The target is Replication protein P, with the sequence: MPTSTAWHDDYAQEMRQLTKELVRLFGEWQLNFGNKAKAEDYPTQKAILWAKVIMHLQPTAKQWQQAKQRSILEEWPPSSARDLLALADTNGKSYPNSRQAYLDAAQRKYVHAVVYETARRVGFSDMRSKAEAITYPCWQQIYPKVCQEHNNGATFVLPQSRQIAHKHIPMSSDSPMAATVDTFLREFGRQSM

The starting minibinder has the sequence: SFMKFLKIFEGSAEELNKIYNKLFKKFLEESKKDPGKTKENLDKFSDDFDKEFDKVLEEGAKR

Predicted structure:
């Protein structure tokens, strides 16, 4: 019977928990990614090192769970703790998928102020009139920067018709993709007895 | 304390890695025999590792 935990402060307990979660996640990656995630890529020392980085970067619990859930949807497992956390929305804010937002903007659909601002910086005329081979590379360079600026406190205008729609829409954290990933992870991550 | 925690981890990392590899190999072998139990086997792997992890770190902390 353990008479005490090895960890008497909150930091050590959080490190212990994160390390355990990373070990489980690495196991899920080896299952999900096959040859792209070999056992020798995931020594326990890596889990400890990544836990230290995650502790330093201070993600919210929501960001941490998002990152883990999204990691199995990637073509390759993340190569670093920082790359893993980059899968999460920054500071709990959610931004539309970059590729879908581009396609929407090309059709003059602006579902978020960051989408509108990005289209403005690329050029509204260019978005409508030039081939994707010209405008999408520009979009890819600009969109992450606009989202980062918004996350850091910048405000951007969205056209009046999109902001003033009369409704009391509750804040929703639901995402069809997140629900699908959560179901998958619950099936593989279910706690045993 | 953070530095004590890191020393315990560093002193235990090789042992924990051996435990991980043993348990994960068992998980793969059992799941090959019965793919329908892969989820249950992953849960058992995770629980077994968590128990060994706690035991190894508790012993390291007693030094």
């Amino acid at each position: 019977m353990p008479t005490s935990t090895a960890w008497h402060d909150d930091y050590a307990q959080e490190m212990r928990q994160l390390t355990k979660e990373l070990v489980r996640l690495f196991g899920e990656w080896q299952l999900n990614f096959g040859n792209k995630a070999k056992a020798e890529d995931y020594p326990t020392q890596k889990a400890i090192l990544w836990a230290k980085v995650i502790m330093h970067l201070q993600p919210t619990a929501k960001q941490w769970q998002q990152a883990k859930q999204r990691s199995i949807l990637e073509e390759w497992p993340p190569s670093s703790a920082r790359d893993l956390l980059a899968l999460a929305d920054t500071n709990g804010k959610s931004y539309p998928n970059s590729r879908q937002a581009y396609l929407d903007a090309a059709q003059r659909k602006y579902v978020h102020a960051v989408v509108y601002e990005t289209a403005r910086r690329v050029g509204f005329s260019d978005m409508r009139s030039k081939a994707e081979a010209i405008t999408y590379p520009c979009w890819q360079q600009i969109y992450p920067k606009v989202c980062q600026e918004h996350n850091n406190g910048a405000t951007f205008v969205l056209p009046q018709s999109r902001q003033i729609a009369h409704k009391h829409i509750p804040m929703s954290s639901d995402s069809p993709m997140a629900a699908t990933v959560d179901t998958f992870l619950r099936e593989f991550g279910r706690q045993s007895m | 304390s953070f530095m004590k925690f890191l020393k315990i981890f560093e002193g235990s990392a090789e042992e924990l890695n051996k435990i991980y590899n043993k348990l994960f190999k068992k998980f793969l072998e059992e799941s090959k025999k019965d793919p329908g139990k892969t989820k249950e086997n992953l849960d058992k792997f995770s629980d077994d590792f968590d128990k060994e992890f706690d035991k190894v770190l508790e012993e390291g902390a007693k030094r």

All structures and binding outcomes described here are computational predictions, and none has been measured.

## Trial 1: D43E

D43E, in the binder's second helix, scores about level with the starting design. Glutamate keeps the negative charge of Asp43 and reaches one methylene farther. Neither design can be placed reliably on the target, so there are no contacts to compare, and the start remains the running best.

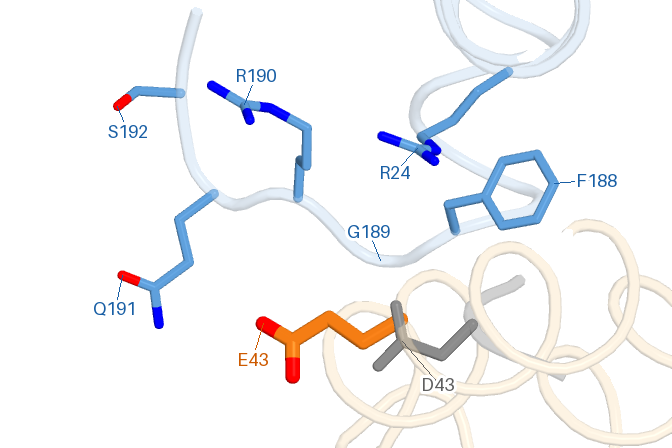
D43E, with the old side chain in gray, the new one in orange, and target residues Arg24 and Phe188 to Ser192 in blue. The close-ups each come from a single predicted structure, whose polar contacts are dashed; some don't hold up in repeat predictions, and the text doesn't count them.

## Trial 2: D50S and R63Q

D50S in the second helix and R63Q at the binder's C-terminus are together predicted to strengthen binding. The binder now takes up a defined position, with Ser50 against the target's Lys20 and Gln63 making no consistent contact. Ser50 is the more obvious candidate for the gain, but the effects of the pair cannot be separated. Both mutations are carried forward.

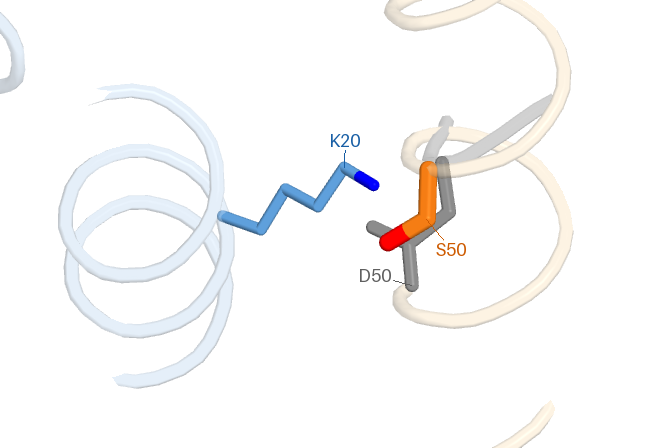
D50S, shown with target Lys20.

## Trial 3: F9L

F9L, in the first helix, gives a far better predicted binder. Phe9 lies against the target's Thr44, Gln45 and Ile48, whereas Leu9 keeps Ile48 and meets Met15. Other binder residues gain contacts too: Phe2 with target Ala12 and Met55, and Leu6 with target Met15. The smaller, branched side chain probably lets this end of the helix settle onto a hydrophobic patch. F9L joins the running best.

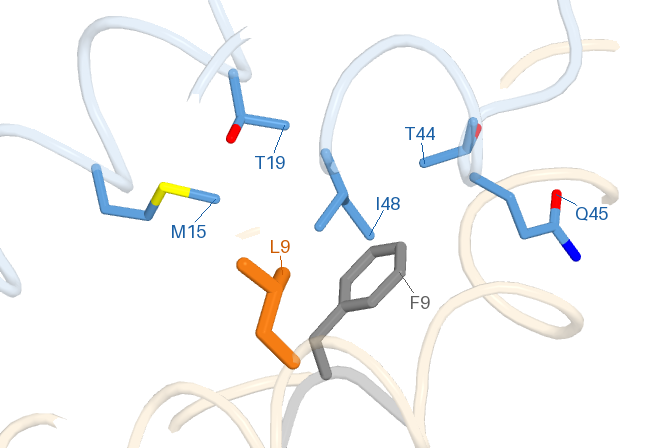
F9L among target residues Met15, Thr19, Thr44, Gln45 and Ile48.

## Trial 4: E14P

Predicted binding is essentially unchanged by E14P, in the first helix. Glu14 only grazes the target's Gln45, and Pro14 has no lasting contact, so little is lost at the interface. Proline often disrupts a helix because it lacks a backbone amide hydrogen, yet this site appears to tolerate it. The mutation is not kept.

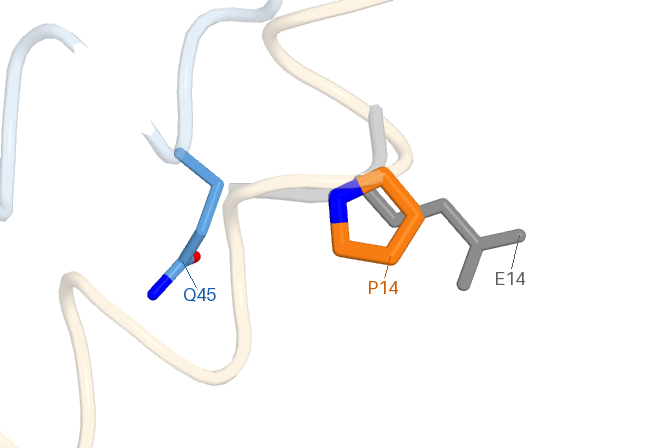
E14P, shown with target Gln45.

## Trial 5: D54Q

With D54Q in the second helix, the design scores far below the running best. Asp54 forms a salt bridge with the target's Lys20, while neutral Gln54 makes a hydrogen bond to target Arg16 instead. The binder's Ser50 also loses a hydrogen bond to Lys20, and its Asn17 stops resting against target Thr44. The new hydrogen bond seems a poor substitute for a charge pair that may help position the helix. Asp54 stays.

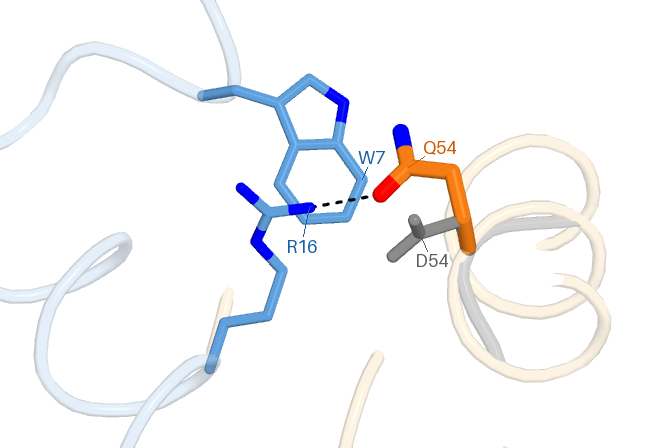
D54Q with target Trp7 and Arg16, the old binder overlaid on the new pose.

## Trial 6: Y20Q

Y20Q, in the first helix, is predicted to strengthen binding. Tyr20 touches the target's Val23 and hydrogen-bonds to its Gln30. Gln20 keeps the Val23 contact and trades that bond for hydrogen bonds to the backbone of target Tyr42 and Thr44 and to the Thr44 side chain. A flexible amide can both donate and accept hydrogen bonds, which may suit the backbone groups available where a target loop runs into a helix.

The gain comes even though binder Asn17 gives up some contact with Thr44 and binder Ser50 loses its hydrogen bond to target Lys20. That Ser50 bond also disappears with D54Q, so its loss alone is unlikely to explain the drop there. Y20Q is carried forward.

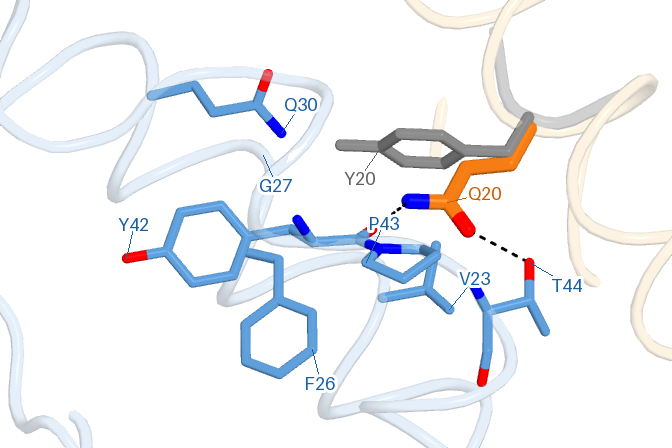
Y20Q with target Val23, Phe26, Gly27, Gln30 and Tyr42 to Thr44.

## Trial 7: L16S

L16S, in the first helix, scores on a par with the running best. Ser16 touches the target's Thr44 as Leu16 does, suggesting that this contact does not need a large hydrophobic group. Binder Phe2 loses target Met55 and binder Leu6 loses target Lys52, at no evident cost. The running best keeps Leu16.

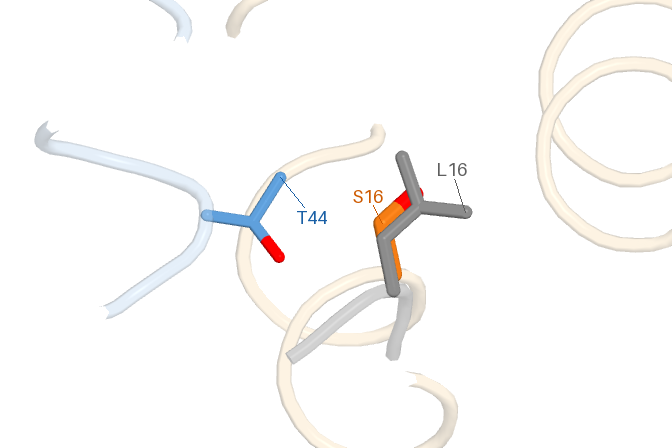
L16S, shown with target Thr44.

## Trial 8: F2D

F2D, near the start of the first helix, makes little difference to predicted binding. Phe2 lies against the target's Tyr11, Ala12, Met15 and Met55. Asp2 retains only Tyr11 and sits near the like charge of target Asp9. The binder's Leu6 picks up Tyr11, but both it and Leu9 lose Met15. These changes look unfavorable, and the contacts do not explain the level result. Phe2 is retained.

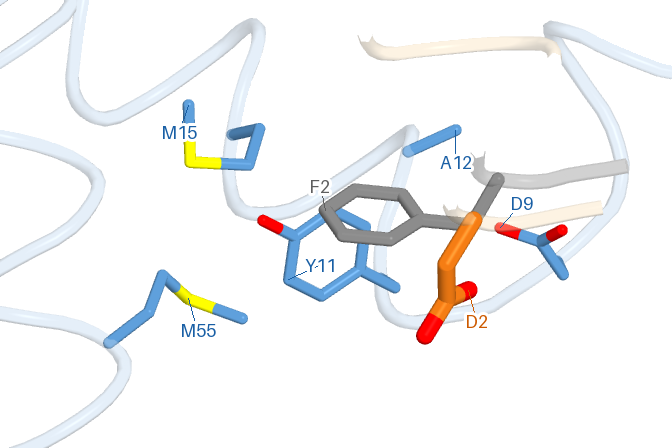
F2D among target residues Asp9, Tyr11, Ala12, Met15 and Met55.

## Trial 9: F53D and D54E

Combining F53D and D54E in the second helix yields a far poorer predicted binder. In the running best, Phe53 rests against the target's Arg16, Thr19 and Lys20, and Asp54 pairs with that same lysine. The variant has no dependable position on the target. Replacing the ring with a small charged group may remove important nonpolar contact, and the longer glutamate may fit the salt bridge less well, but either or both could be responsible. Neither is kept.

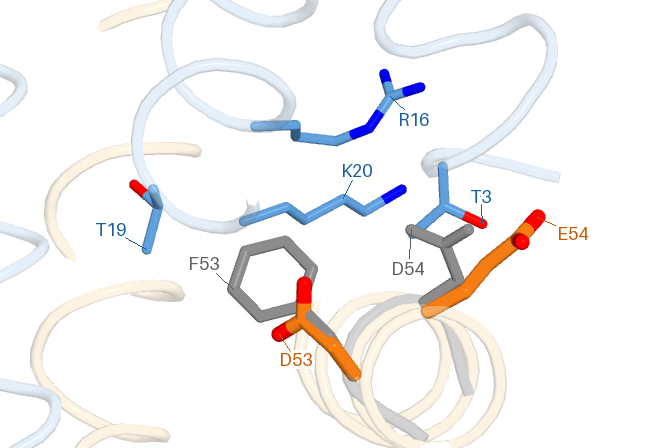
F53D and D54E with target Thr3, Arg16, Thr19 and Lys20, the variant overlaid on the earlier design's pose.

## Trial 10: E58D

E58D, late in the second helix, leaves predicted binding about where it is. Glu58 touches the target's Thr3, whereas the shorter Asp58 forms a salt bridge with target Arg16. Meanwhile binder Phe5, Ile8 and Ala61 all lose target Trp7. The gain and losses may offset each other, or may all be minor. The running best is unchanged.

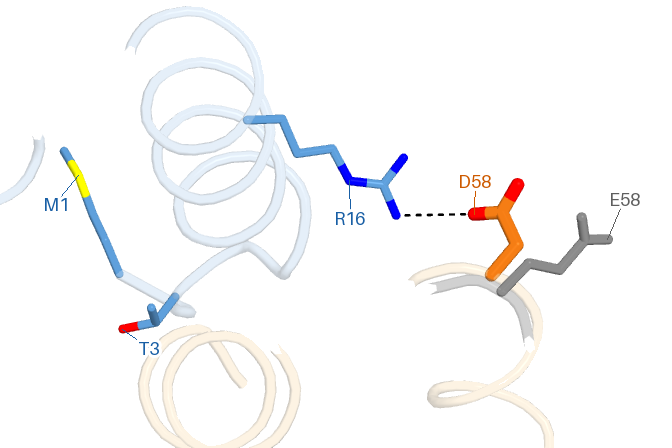
E58D, shown with target Met1, Thr3 and Arg16.

## Trial 11: E58L

E58L scores neither clearly above nor below the running best. Leu58 meets the target's Phe184 in place of Thr3, while binder Phe2 and Leu6 part from target Met55 and Lys52, respectively. Since two acidic residues and a hydrophobic one fare alike, position 58 probably contributes little. Glu58 stays.

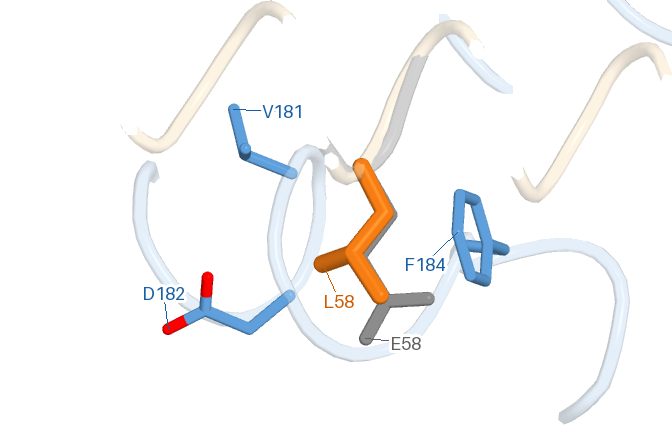
E58L with target Val181, Asp182 and Phe184, the old binder overlaid on the new pose.

## Trial 12: F53L

F53L gives a comparable predicted binder. Leu53 keeps the target's Thr19 and Lys20 but does not reach Arg16, and binder Phe2 and Leu6 again lose target Met55 and Lys52. An aromatic ring therefore seems unnecessary here, perhaps because leucine can still cover the threonine methyl group and the lysine's hydrocarbon stem. The mutation is not carried forward.

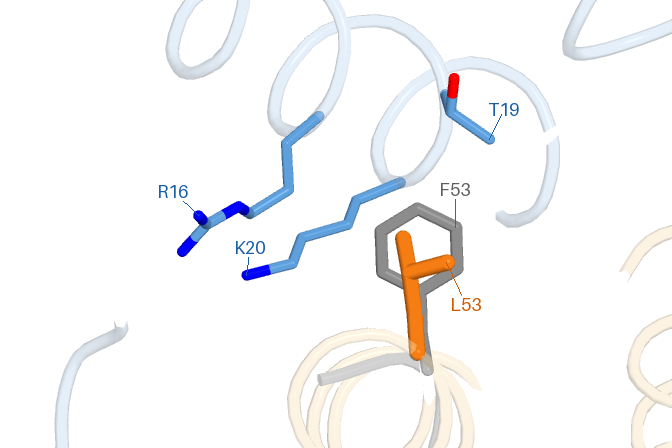
F53L with target Arg16, Thr19 and Lys20, the old binder overlaid on the new pose.

## Trial 13: A61L

A61L, at the end of the second helix, has no clear effect on predicted binding. Ala61 touches the target's Trp7, but the larger Leu61 finds no regular partner, and binder Ile8 loses Trp7 as well. Extra hydrophobic bulk does not automatically add interface. Ala61 remains.

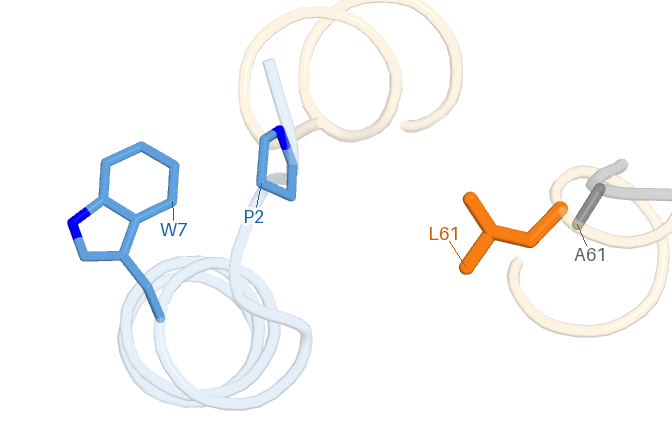
A61L, shown with target Pro2 and Trp7.

## Trial 14: F5L

With F5L in the first helix, the design roughly matches the running best. Phe5 contacts the target's Trp7, Ala12, Met15 and Arg16, and Leu5 holds all but Trp7. Binder Phe2 also slips off Ala12. As at positions 58 and 61, contact with Trp7 appears dispensable. F5L is not kept.

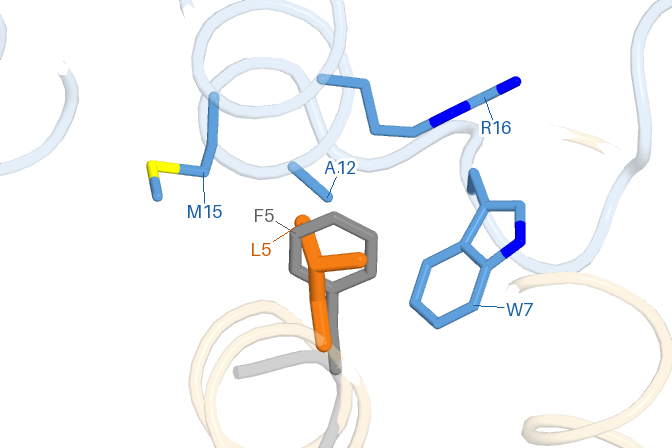
F5L among target residues Trp7, Ala12, Met15 and Arg16.

## Trial 15: F5I

F5I is predicted neither to strengthen nor to weaken binding appreciably. Of the phenylalanine's target partners, Ile5 keeps only Ala12, possibly because branching close to the backbone limits its reach. Binder Phe2 loses Ala12, and binder Ile8 loses target Trp7. The contacts do not show why these losses cost so little. The running best stands.

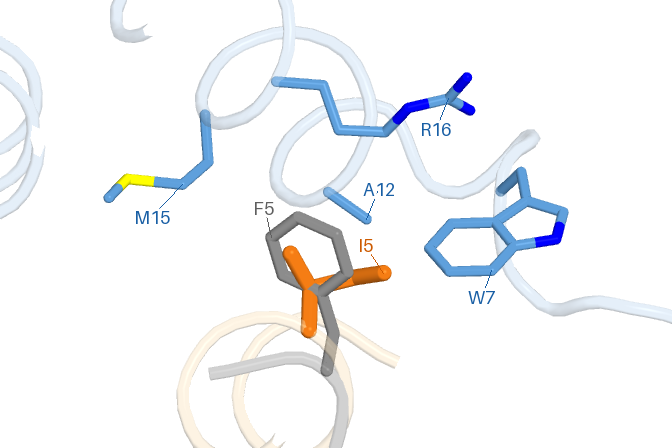
F5I, shown with target Trp7, Ala12, Met15 and Arg16.

## Trial 16: F5W

F5W scores much the same as the running best. The larger Trp5 lies against the target's Ala12, Met15 and Arg16 but misses Trp7. Binder Phe2, Leu6 and Ile8 lose target Met55, Met15 and Trp7, respectively. Position 5 seems to accept hydrophobic side chains of quite different shapes without favoring any, and Phe5 is retained.

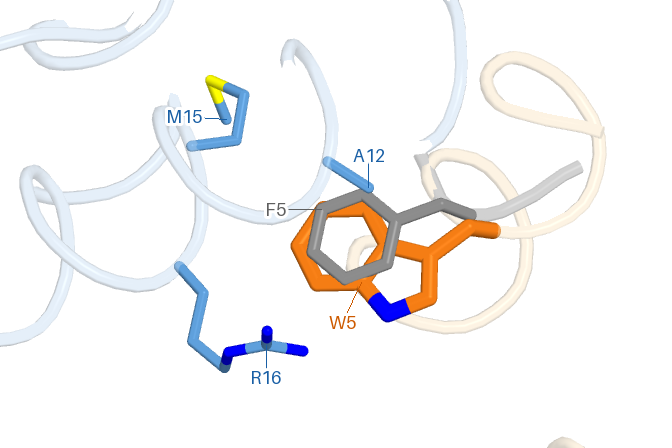
F5W with target Ala12, Met15 and Arg16, the old binder overlaid on the new pose.

## Trial 17: S46D

Predicted binding holds steady with S46D, in the second helix. Asp46 keeps the serine's contact with the target's Arg24 and adds a salt bridge to it, while binder Ser50 regains its hydrogen bond to target Lys20. Arg24 already pairs with binder Asp43 in the running best, so another carboxylate may gain little beyond the cost of shedding its water. Ser46 stays.

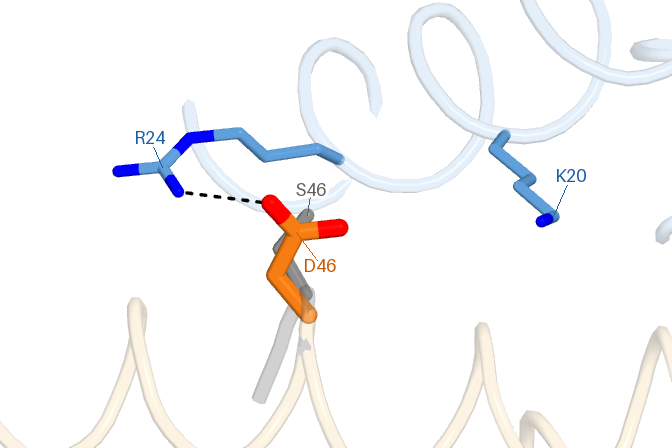
S46D, shown with target Lys20 and Arg24.

## Trial 18: L9P and N17L

L9P and N17L, both in the first helix, are together predicted to weaken binding sharply. Pro9 loses the leucine's contacts with the target's Met15 and Ile48. Leu17 still touches target Pro43 but lacks the hydrogen bonds that Asn17 makes with target Thr44. The binder shifts, its Phe2 leaving target Ala12 and Met55 and its Phe5 leaving target Trp7. Proline may distort the helix, and a leucine side chain cannot form hydrogen bonds, but neither effect is isolated here. Both mutations are dropped.

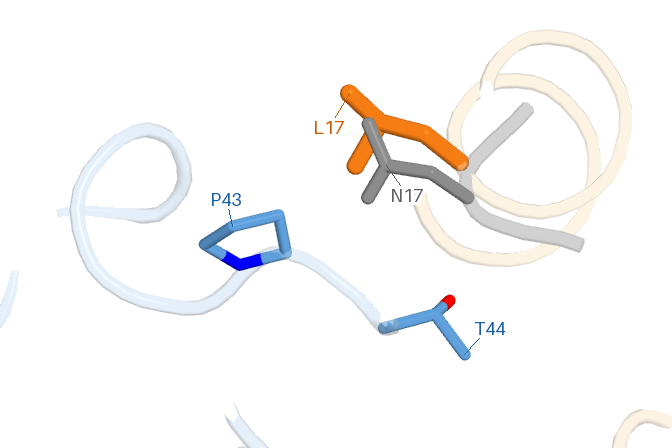
N17L, shown with target Pro43 and Thr44.

## The best design

The overall best is the design from trial 6, which carries F9L, Y20Q, D50S and R63Q. It scores far above the start and has a confidently predicted interface.

Its sequence is: SFMKFLKILEGSAEELNKIQNKLFKKFLEESKKDPGKTKENLDKFSDDFSKEFDKVLEEGAKQ

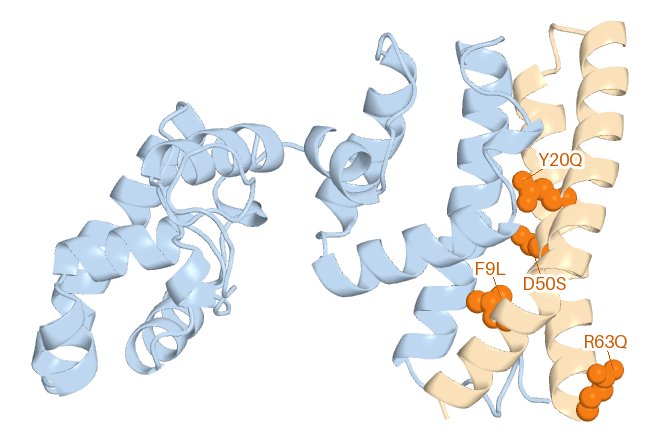
The whole final complex, with the target in pale blue, the binder in pale orange and the side chains that differ from the start as orange spheres.

## What this target wants from a binder

On the binder's first helix, the predictions favor leucine over phenylalanine at position 9, facing target Met15 and Ile48. They also favor glutamine over tyrosine at position 20, where it joins binder Asn17 in hydrogen bonding to the target's Tyr42 to Thr44 stretch. On the second helix, they favor Asp54 paired with target Lys20, beside a hydrophobic residue at position 53, where phenylalanine and leucine do about equally well. Ser50 and Gln63 are supported only as a pair. Binder Phe24, Phe27, Leu42, Phe45 and Phe49 cover the target helix from Val23 to Leu31, although no mutation tests their importance.

The substitutions tried at binder positions 2, 5, 14, 16, 46, 58 and 61 change predicted binding little, even when they add bulk or a salt bridge. The changes to avoid, according to the predictions, are neutralizing Asp54 to glutamine, combining F53D with D54E, and combining L9P with N17L.